Scientist: What surface does this nanobody cover on its target, an acyl carrier protein from Paenibacillus?

The target sequence is: MNIKDIVRTSILECIHFNMSETDFSDEVSLGETIGLDSMSYIQVVVTIEDKIGISLSDEVLNIYEVKTFSDLCRAVEKSISEGEKIGQT

The starting nanobody is: EVQLVESGGGLVQPGGSLRLSCTTSTSIRLLLEMGWYRQAPGKQRELVASISRRRRTNYADSMKGRFTISRDNARNTVFLEMNNLTTEDTAVYYCNARGFTPDWGIEDYWGQGTQVTVSS

Co-folded model of the target and the binder:
């Protein structure tokens, strides 16, 4: 399971514009550069949860801690490493 | 905006049971938290139970053991199962949801309420 690919795909599914298919760099801003707002962000989170079958930790909803592509990837990895499938379905 | 519709209230005898339902206009997976509050005449609105996206529950002390909150993500519905009801449980029960506003704030959304009356 490639976490970066899952997160990138989930973001692309949630935005309405055709973006160039390039790898997001680790420091790409979710809000400023990718353009996610509060509603699209939570939709990205739900989309990731559907793909991995695990509910993400509440840390993912802390916008002061999760600002870049790598921040979101790290939060997803942390939720998986905790070894729990909580709130699935 | 998020719309919440409660159902399942009514008249019940002491010792009886009711199941309340709250259906939302949006996916409840997009909401930060769901819950039930109640307000009896002349009293403040008080928490009954809440449930997080990860199904972690919180109950007011007086409801522990008698009430159960649950969520059905596929049906966008939150339930409150109420058992061993007493006249002190008579109140309007409100569904609540907490969600992001467009500006990254957090706001409470409320249903219209459903009346529960416990009377012999």
């Amino acid at each position: 399971m490639n976490i970066k690919d899952i997160v990138r795909t989930s973001i692309l599914e949630c935005i309405h514009f055709n973006m160039s298919e390039t790898d997001f760099s680790d420091e790409v801003s979710l809000g400023e550069t990718i353009g996610l707002d509060s509603m699209s962000y939570i939709q990205v989170v739900v989309t990731i949860e559907d793909k991995i079958g695990i509910s993400l930790s509440d840390e993912v909803l802390n916008i002061y801690e999760v600002k870049t592509f790598s921040d979101l990837c790290r939060a997803v990895e942390k939720s998986i490493s905790e070894g729990e499938k909580i709130g699935q379905t | 905006e998020v719309q919440l519709v409660e159902s399942g209230g009514g008249l019940v005898q002491p010792g009886g049971s009711l199941r309340l339902s709250c259906t939302t206009s949006t996916s409840i997976r997009l909401l930060l938290e769901m819950g039930w509050y109640r307000q009896a005449p002349g009293k403040q609105r008080e928490l009954v139970a809440s449930i997080s996206r990860r199904r972690r529950t919180n109950y007011a002390d007086s409801m522990k053991g008698r009430f159960t909150i649950s969520r059905d993500n596929a049906r966008n519905t939150v339930f409150l199962e109420m058992n061993n009801l007493t006249t002190e449980d008579t109140a309007v029960y409100y569904c609540n949801a907490r969600g992001f506003t467009p500006d990254w704030g957090i706001e409470d959304y409320w249903g219209q309420g459903t009346q529960v009356t416990v009377s012999s």

Colleague: It covers a mostly helical patch where the target's hydrophobic Ile42, Val46 and Leu61 lie among the acidic Glu49, Asp50 and Asp58. Every structure and binding outcome here is a computed prediction, not a measurement. Numbering is sequential along each chain, with no antibody scheme.

Scientist: Summarise the binding consequence of Arg29His/Leu32Ile, in the binder's CDR1.

Colleague: Greatly reduced predicted binding. Arg29 rests on target Val46 and forms salt bridges with target Glu49 and Asp50, while Leu32 meets target Leu61. The variant has no reliable pose, but a shorter, mostly neutral histidine probably cannot replace those bridges.

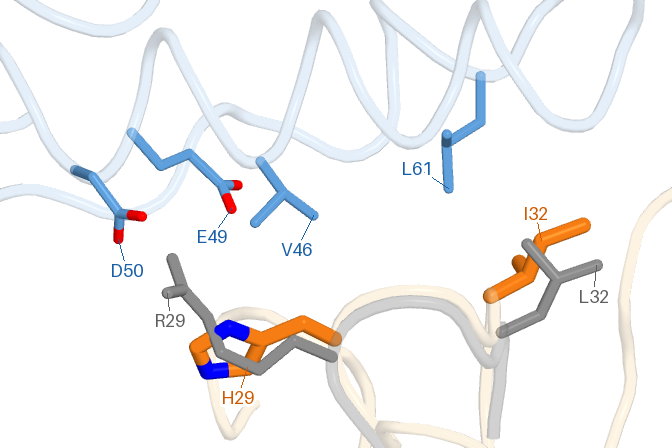
Arg29His/Leu32Ile is shown near target Val46, Glu49, Asp50 and Leu61, with old side chains gray, new ones orange and target residues blue. Each close-up shows one of several predicted models, with close polar atoms joined by dashes; only those that persist from model to model count as bonds in the text.

Scientist: Is binding diminished in Arg29Pro/Leu32Glu?

Colleague: Yes, sharply, in the prediction. Its placement is uncertain. Proline removes the positive charge and constrains the loop, and glutamate would bring an acid to the target's greasy Leu61; either could hurt.

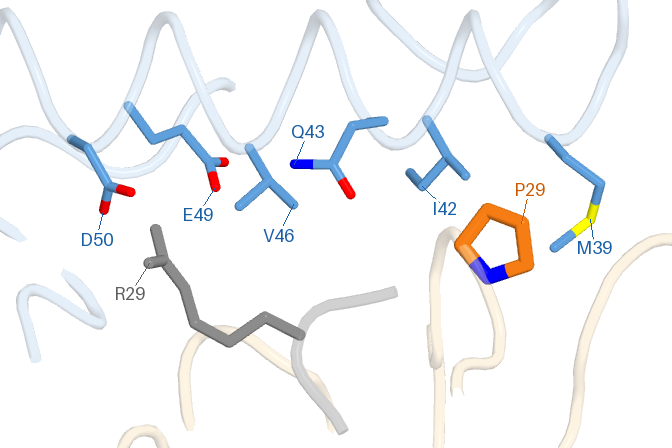
Arg29Pro is laid onto the earlier pose near target Val46, Glu49 and Asp50.

Scientist: Would you keep Arg55Tyr/Trp104Leu or drop it?

Colleague: Drop it; predicted binding suffers badly. Arg55 in CDR2 hydrogen-bonds to the backbone of target Thr89, and Trp104 in CDR3 lies against target Asp37, Ser38, Tyr41 and Ile63. Leucine may be too small for that patch, though no dependable structure emerges.

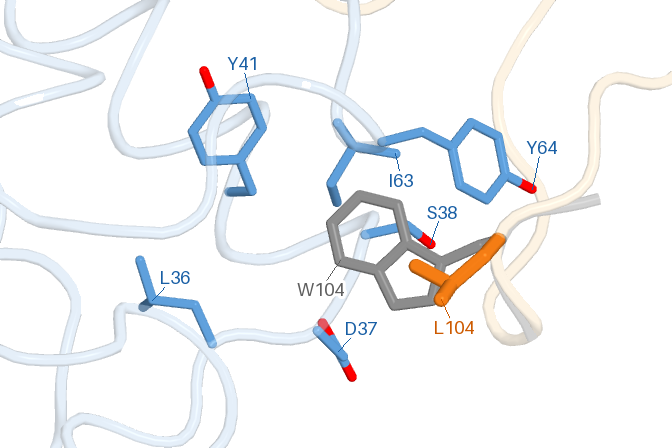
Trp104Leu is shown with target Asp37, Ser38, Tyr41 and Ile63.

Scientist: Characterise the outcome of Arg53Phe/Arg54Ile, in CDR2.

Colleague: Severely impaired binding, as modelled. Arg53 pairs with target Glu49, while Arg54 pairs with target Glu84 and touches target Ser57. The new arrangement is unresolved, but neither hydrophobic replacement can form a salt bridge.

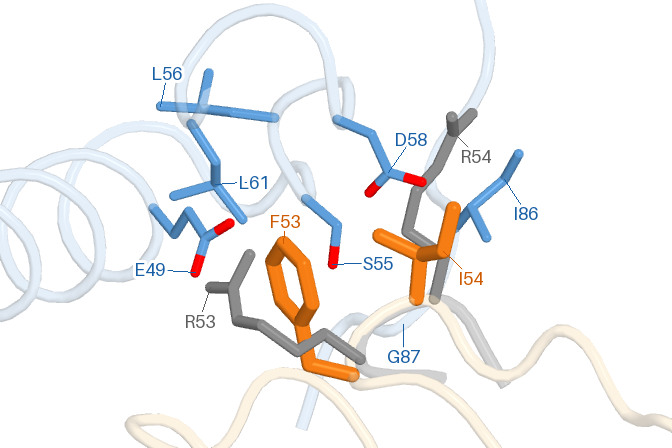
Arg53Phe/Arg54Ile is laid onto the earlier pose near target Glu49, Asp58 and Leu61.

Scientist: How does Arg54Glu/Thr101Gly stack up against the incumbent, still the starting design?

Colleague: Roughly level in predicted binding. Glu54 trades the salt bridge for hydrogen bonds to the backbone of target Ser57 and Asp58, perhaps offsetting its repulsion from that aspartate. In CDR3, Gly101 keeps threonine's backbone hydrogen bond to target Ser38, which needs no side chain.

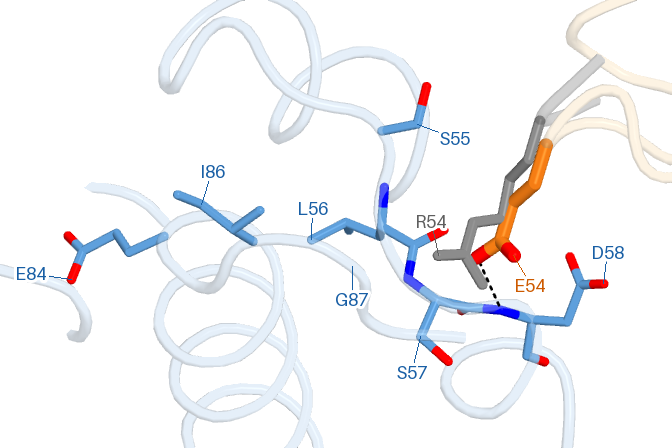
Arg54Glu is shown with target Ser57, Asp58 and Glu84.

Scientist: With Thr101Gly/Asp103Ser, is binding tightened or loosened?

Colleague: Seemingly neither, in the model. The backbone bond to target Ser38 survives again. Asp103 only grazes that serine and Ser103 makes no lasting contact, so little appears to be at stake.

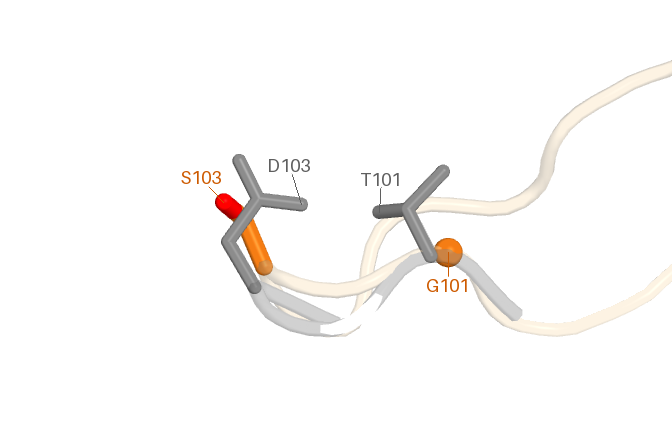
Thr101Gly/Asp103Ser is shown with no target residue close enough to draw.

Scientist: Sum up what Arg29Val/Leu30Tyr does to binding.

Colleague: It is predicted to reduce it. Leu30 in CDR1 nestles against target Ile42, Gln43 and Val46. The variant cannot be placed with confidence, but valine forfeits Arg29's salt bridges, and tyrosine may fit the helix poorly.

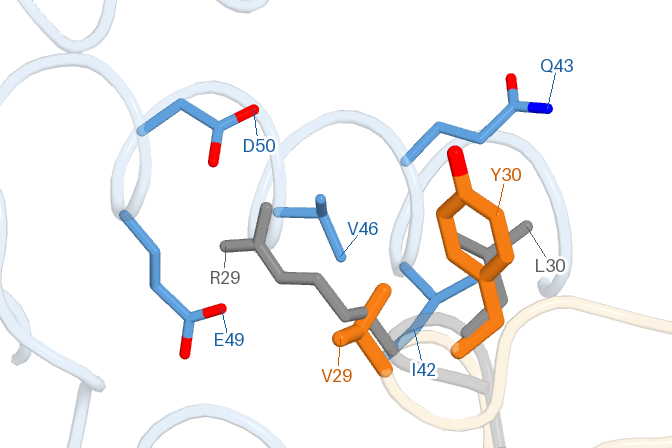
Arg29Val/Leu30Tyr is shown with target Ile42, Val46, Glu49 and Asp50.

Scientist: Does Arg29Val/Arg53Leu diminish binding?

Colleague: Yes, the computed loss is large. No trustworthy pose results. Both arginines that pair with target Glu49 are gone, which suggests that hydrophobic side chains cannot stand in for complementary charge here.

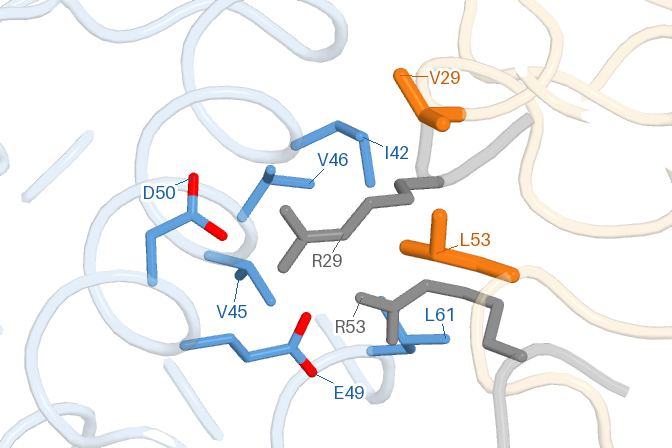
Arg29Val/Arg53Leu is shown with target Val46, Glu49 and Asp50.

Scientist: Keep or drop Leu30Phe/Leu31Ile?

Colleague: Drop it; modelled binding suffers. Leu31 has no stable target contact, so I suspect the rigid ring replacing Leu30. With paired changes and an uncertain pose, that remains an inference.

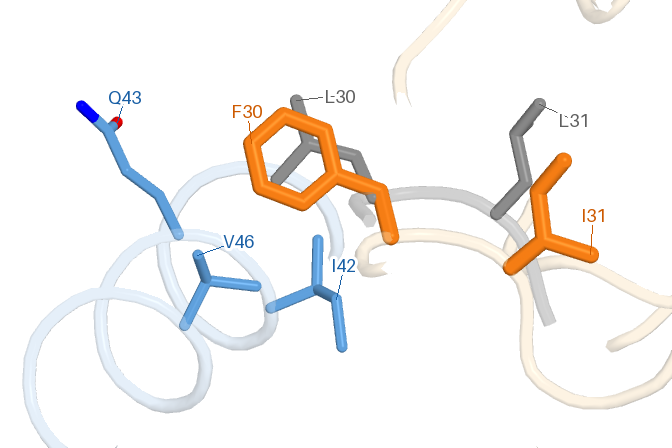
Leu30Phe/Leu31Ile is shown with target Ile42, Gln43 and Val46.

Scientist: How would you characterise Arg54Gly/Thr101Gly?

Colleague: Greatly improved predicted binding, making it the new incumbent. Gly54 gives up the bridge to target Glu84 and hydrogen-bonds through its backbone to target Asp58, while Gly101 still holds target Ser38. Elsewhere, binder Ser52 gains a hydrogen bond to target Asp58, Arg29 gains one to the backbone of target Val46, and Arg53 reaches target Ile42.

The level Arg54Glu/Thr101Gly round differs only at position 54, so glycine there accounts for the gap between them. Its small size and flexibility plausibly let CDR2 settle closer.

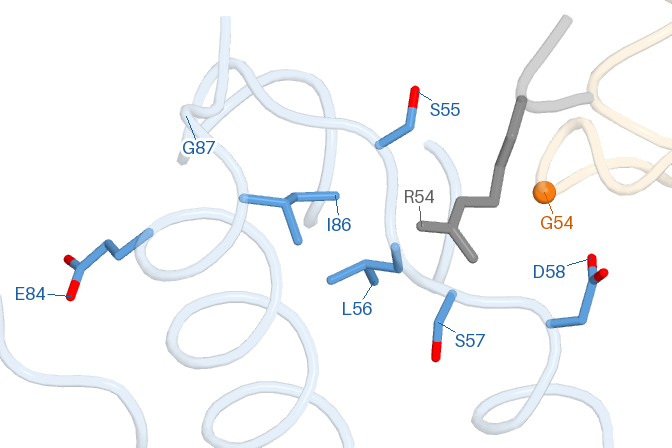
Arg54Gly is shown with target Ser57, Asp58 and Glu84.

Scientist: How does Gly54Asp/Trp104Gly compare with that incumbent?

Colleague: Far behind it on predicted binding. Asp54 still bonds to target Asp58 but puts like charges together, and Gly104 merely brushes target Ser38 where tryptophan covers a whole patch. Gly101 also loses its bond to that serine, and Arg53 leaves target Ile42.

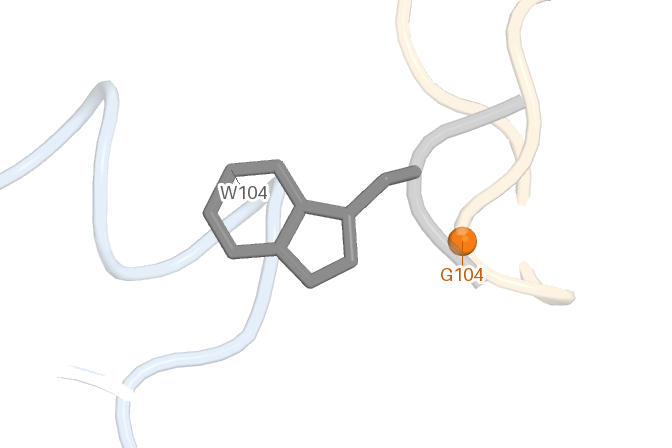
Trp104Gly is shown with the old binder laid onto the new pose and no target residue close enough to draw.

Scientist: Does Arg56Tyr/Trp104His tighten or loosen binding?

Colleague: Loosens it, by the look of the model. Position 56 in CDR2 only skims target Asp58 either way. Of tryptophan's partners, His104 retains just target Asp37, and Gly101 and Arg53 lose the same contacts as in the previous round. The smaller ring seems insufficient.

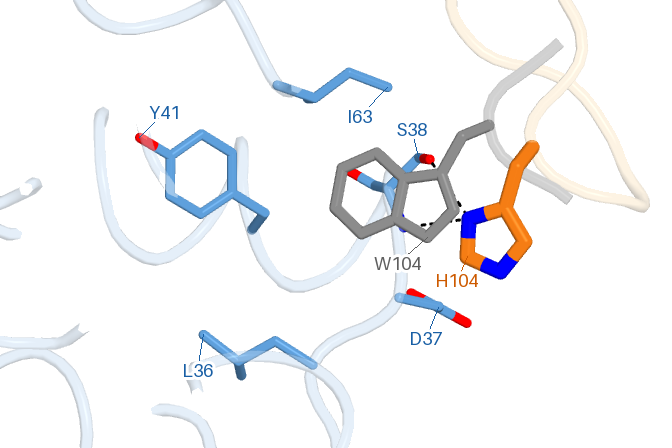
Trp104His is shown with target Asp37, Ser38, Tyr41 and Ile63.

Scientist: Summarise the consequence of Gly54Arg/Glu107Val.

Colleague: Much weaker predicted binding. Arg54 lies along target Ser55, Leu56 and Ser57 instead of bonding to target Asp58. Binder Ser52 releases that aspartate too, and Arg53 loses target Ile42 and Leu61. Position 107 in CDR3 makes no consistent contact before or after, so a displaced CDR2 is the likelier cause.

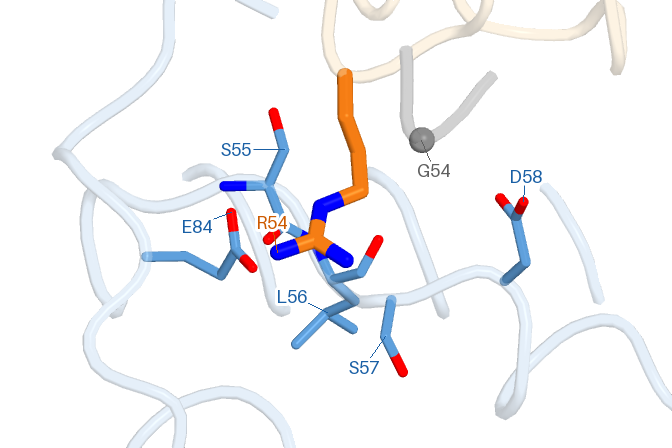
Gly54Arg is shown with target Ser55, Leu56, Ser57 and Asp58.

Scientist: Is binding diminished with Arg53Leu/Gly54Tyr?

Colleague: Yes, heavily, according to the prediction. The geometry is unclear, but leucine cannot keep the salt bridge to target Glu49, and tyrosine may crowd the spot where glycine approaches target Asp58.

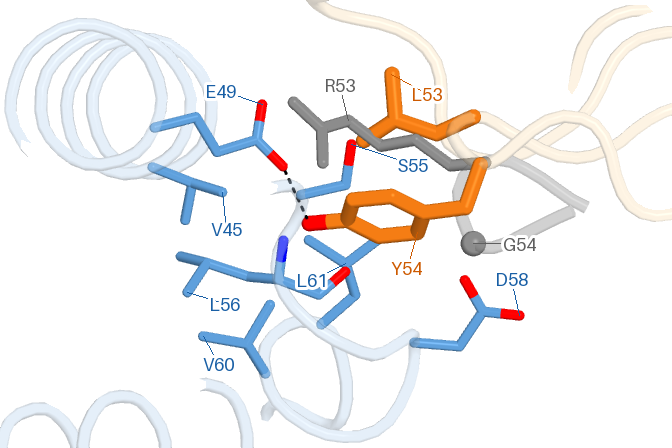
Arg53Leu/Gly54Tyr is shown with target Glu49, Asp58 and Leu61.

Scientist: Would you keep Leu30Phe/Arg53Asn?

Colleague: No; expected binding falls steeply. No convincing pose appears. Short, neutral asparagine is unlikely to match Arg53's reach across target Ile42, Leu61 and Glu49, and the ring at binder position 30 may add to the cost.

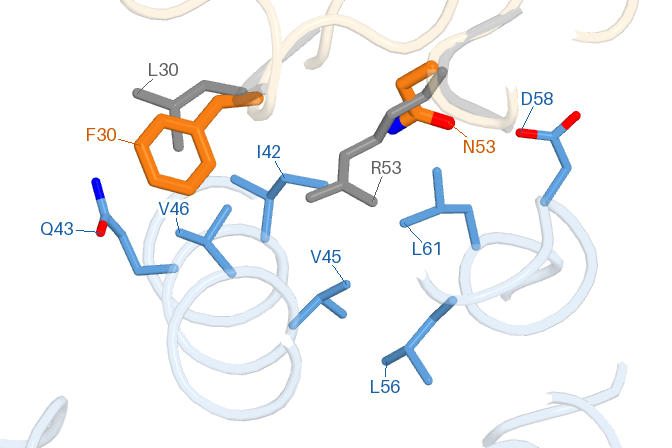
Leu30Phe/Arg53Asn is laid onto the earlier pose near target Ile42, Gln43 and Leu61.

Scientist: Characterise Ile28Leu/Leu30Met, in CDR1.

Colleague: Improved binding, as computed, and both changes join the incumbent. Leu30 by now touches only target Ile42, whereas Met30 also reaches target Gln43, although Arg53 slips off target Ile42. Flexible, unbranched methionine may follow the helix better. Position 28 has no firm contact either way, but could contribute indirectly.

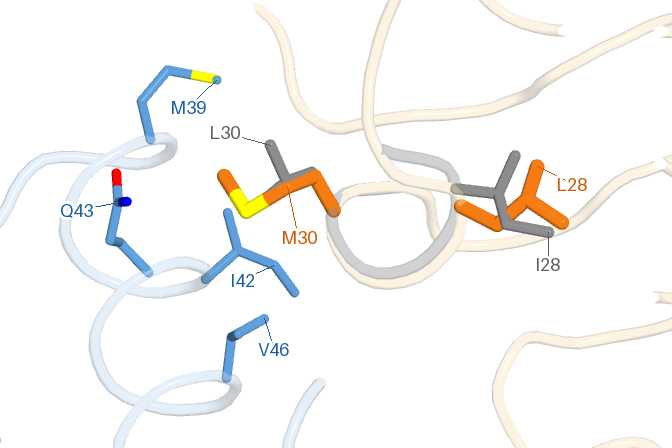
Ile28Leu/Leu30Met is shown with target Met39, Ile42, Gln43 and Val46.

Scientist: Where does Met30Lys/Gly54Arg stand against this incumbent?

Colleague: Far behind, in modelled binding. Lys30 still touches target Ile42 and hydrogen-bonds to target Gln43. Arg54 exchanges target Asp58 for target Ser57 and Gln88, while binder Ser52 loses that aspartate and Arg53 loses target Leu61. This resembles the earlier Gly54Arg disruption, though lysine may share the blame.

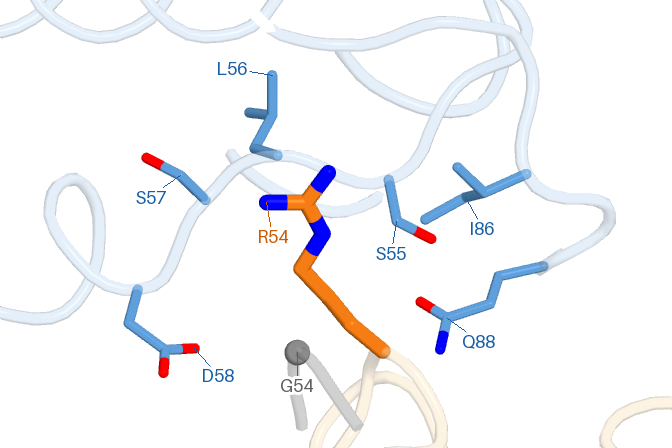
Gly54Arg is shown with target Ser57, Asp58 and Gln88.

Scientist: With Leu32Ile/Ser52Gly, is binding tightened or loosened?

Colleague: Greatly loosened, going by the prediction. Ile32 still meets target Leu61, but Gly52 lacks serine's hydroxyl and loses the hydrogen bond to target Asp58. A new bond from Arg53's backbone to that aspartate, and contact between binder Phe100 and target Leu61, apparently fail to compensate.

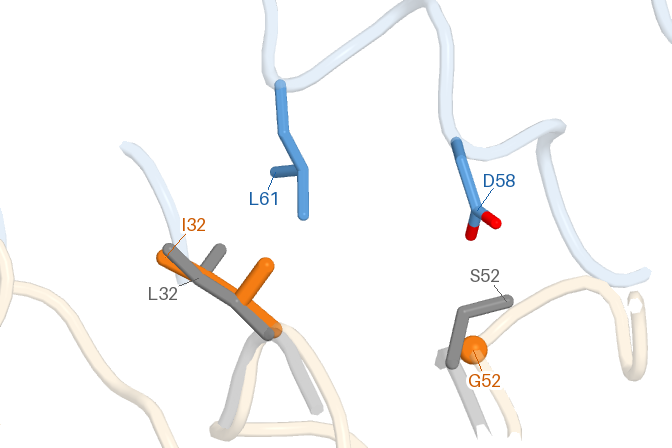
Leu32Ile/Ser52Gly is shown with target Asp58 and Leu61.

Scientist: Which design is best overall?

Colleague: The one carrying Ile28Leu/Leu30Met/Arg54Gly/Thr101Gly. It is predicted to bind far better than the start, with moderate confidence in its interface.

Its sequence is: EVQLVESGGGLVQPGGSLRLSCTTSTSLRMLLEMGWYRQAPGKQRELVASISRGRRTNYADSMKGRFTISRDNARNTVFLEMNNLTTEDTAVYYCNARGFGPDWGIEDYWGQGTQVTVSS

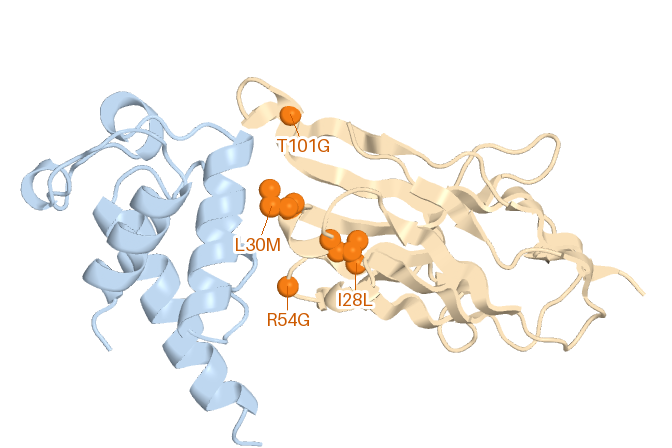
The whole complex shows the target in pale blue and the binder in pale orange, with side chains that differ from the start as orange spheres.

Scientist: So what does this target want from a binder?

Colleague: The predictions favor long, positive side chains facing its acidic helix: Arg29 for target Glu49 and Asp50, and Arg53 for target Glu49. Beside them, they favor nonaromatic hydrophobic residues, with Met30 on target Ile42 and Gln43, and Leu32 on target Leu61. Target Asp58 is best met by the binder's Ser52 hydroxyl and Gly54 backbone, with Arg56 adding a salt bridge in the best design. In CDR3, broad Trp104 covers target Asp37, Ser38, Tyr41 and Ile63, supported by the binder's Phe100 and the backbone at 101.

On the binder, they argue against neutralising 29 or 53, placing rings at 30, removing the hydroxyl at 52, restoring a side chain at 54 or shrinking 104. Since the changes come in pairs, most of these single-position preferences remain inferences.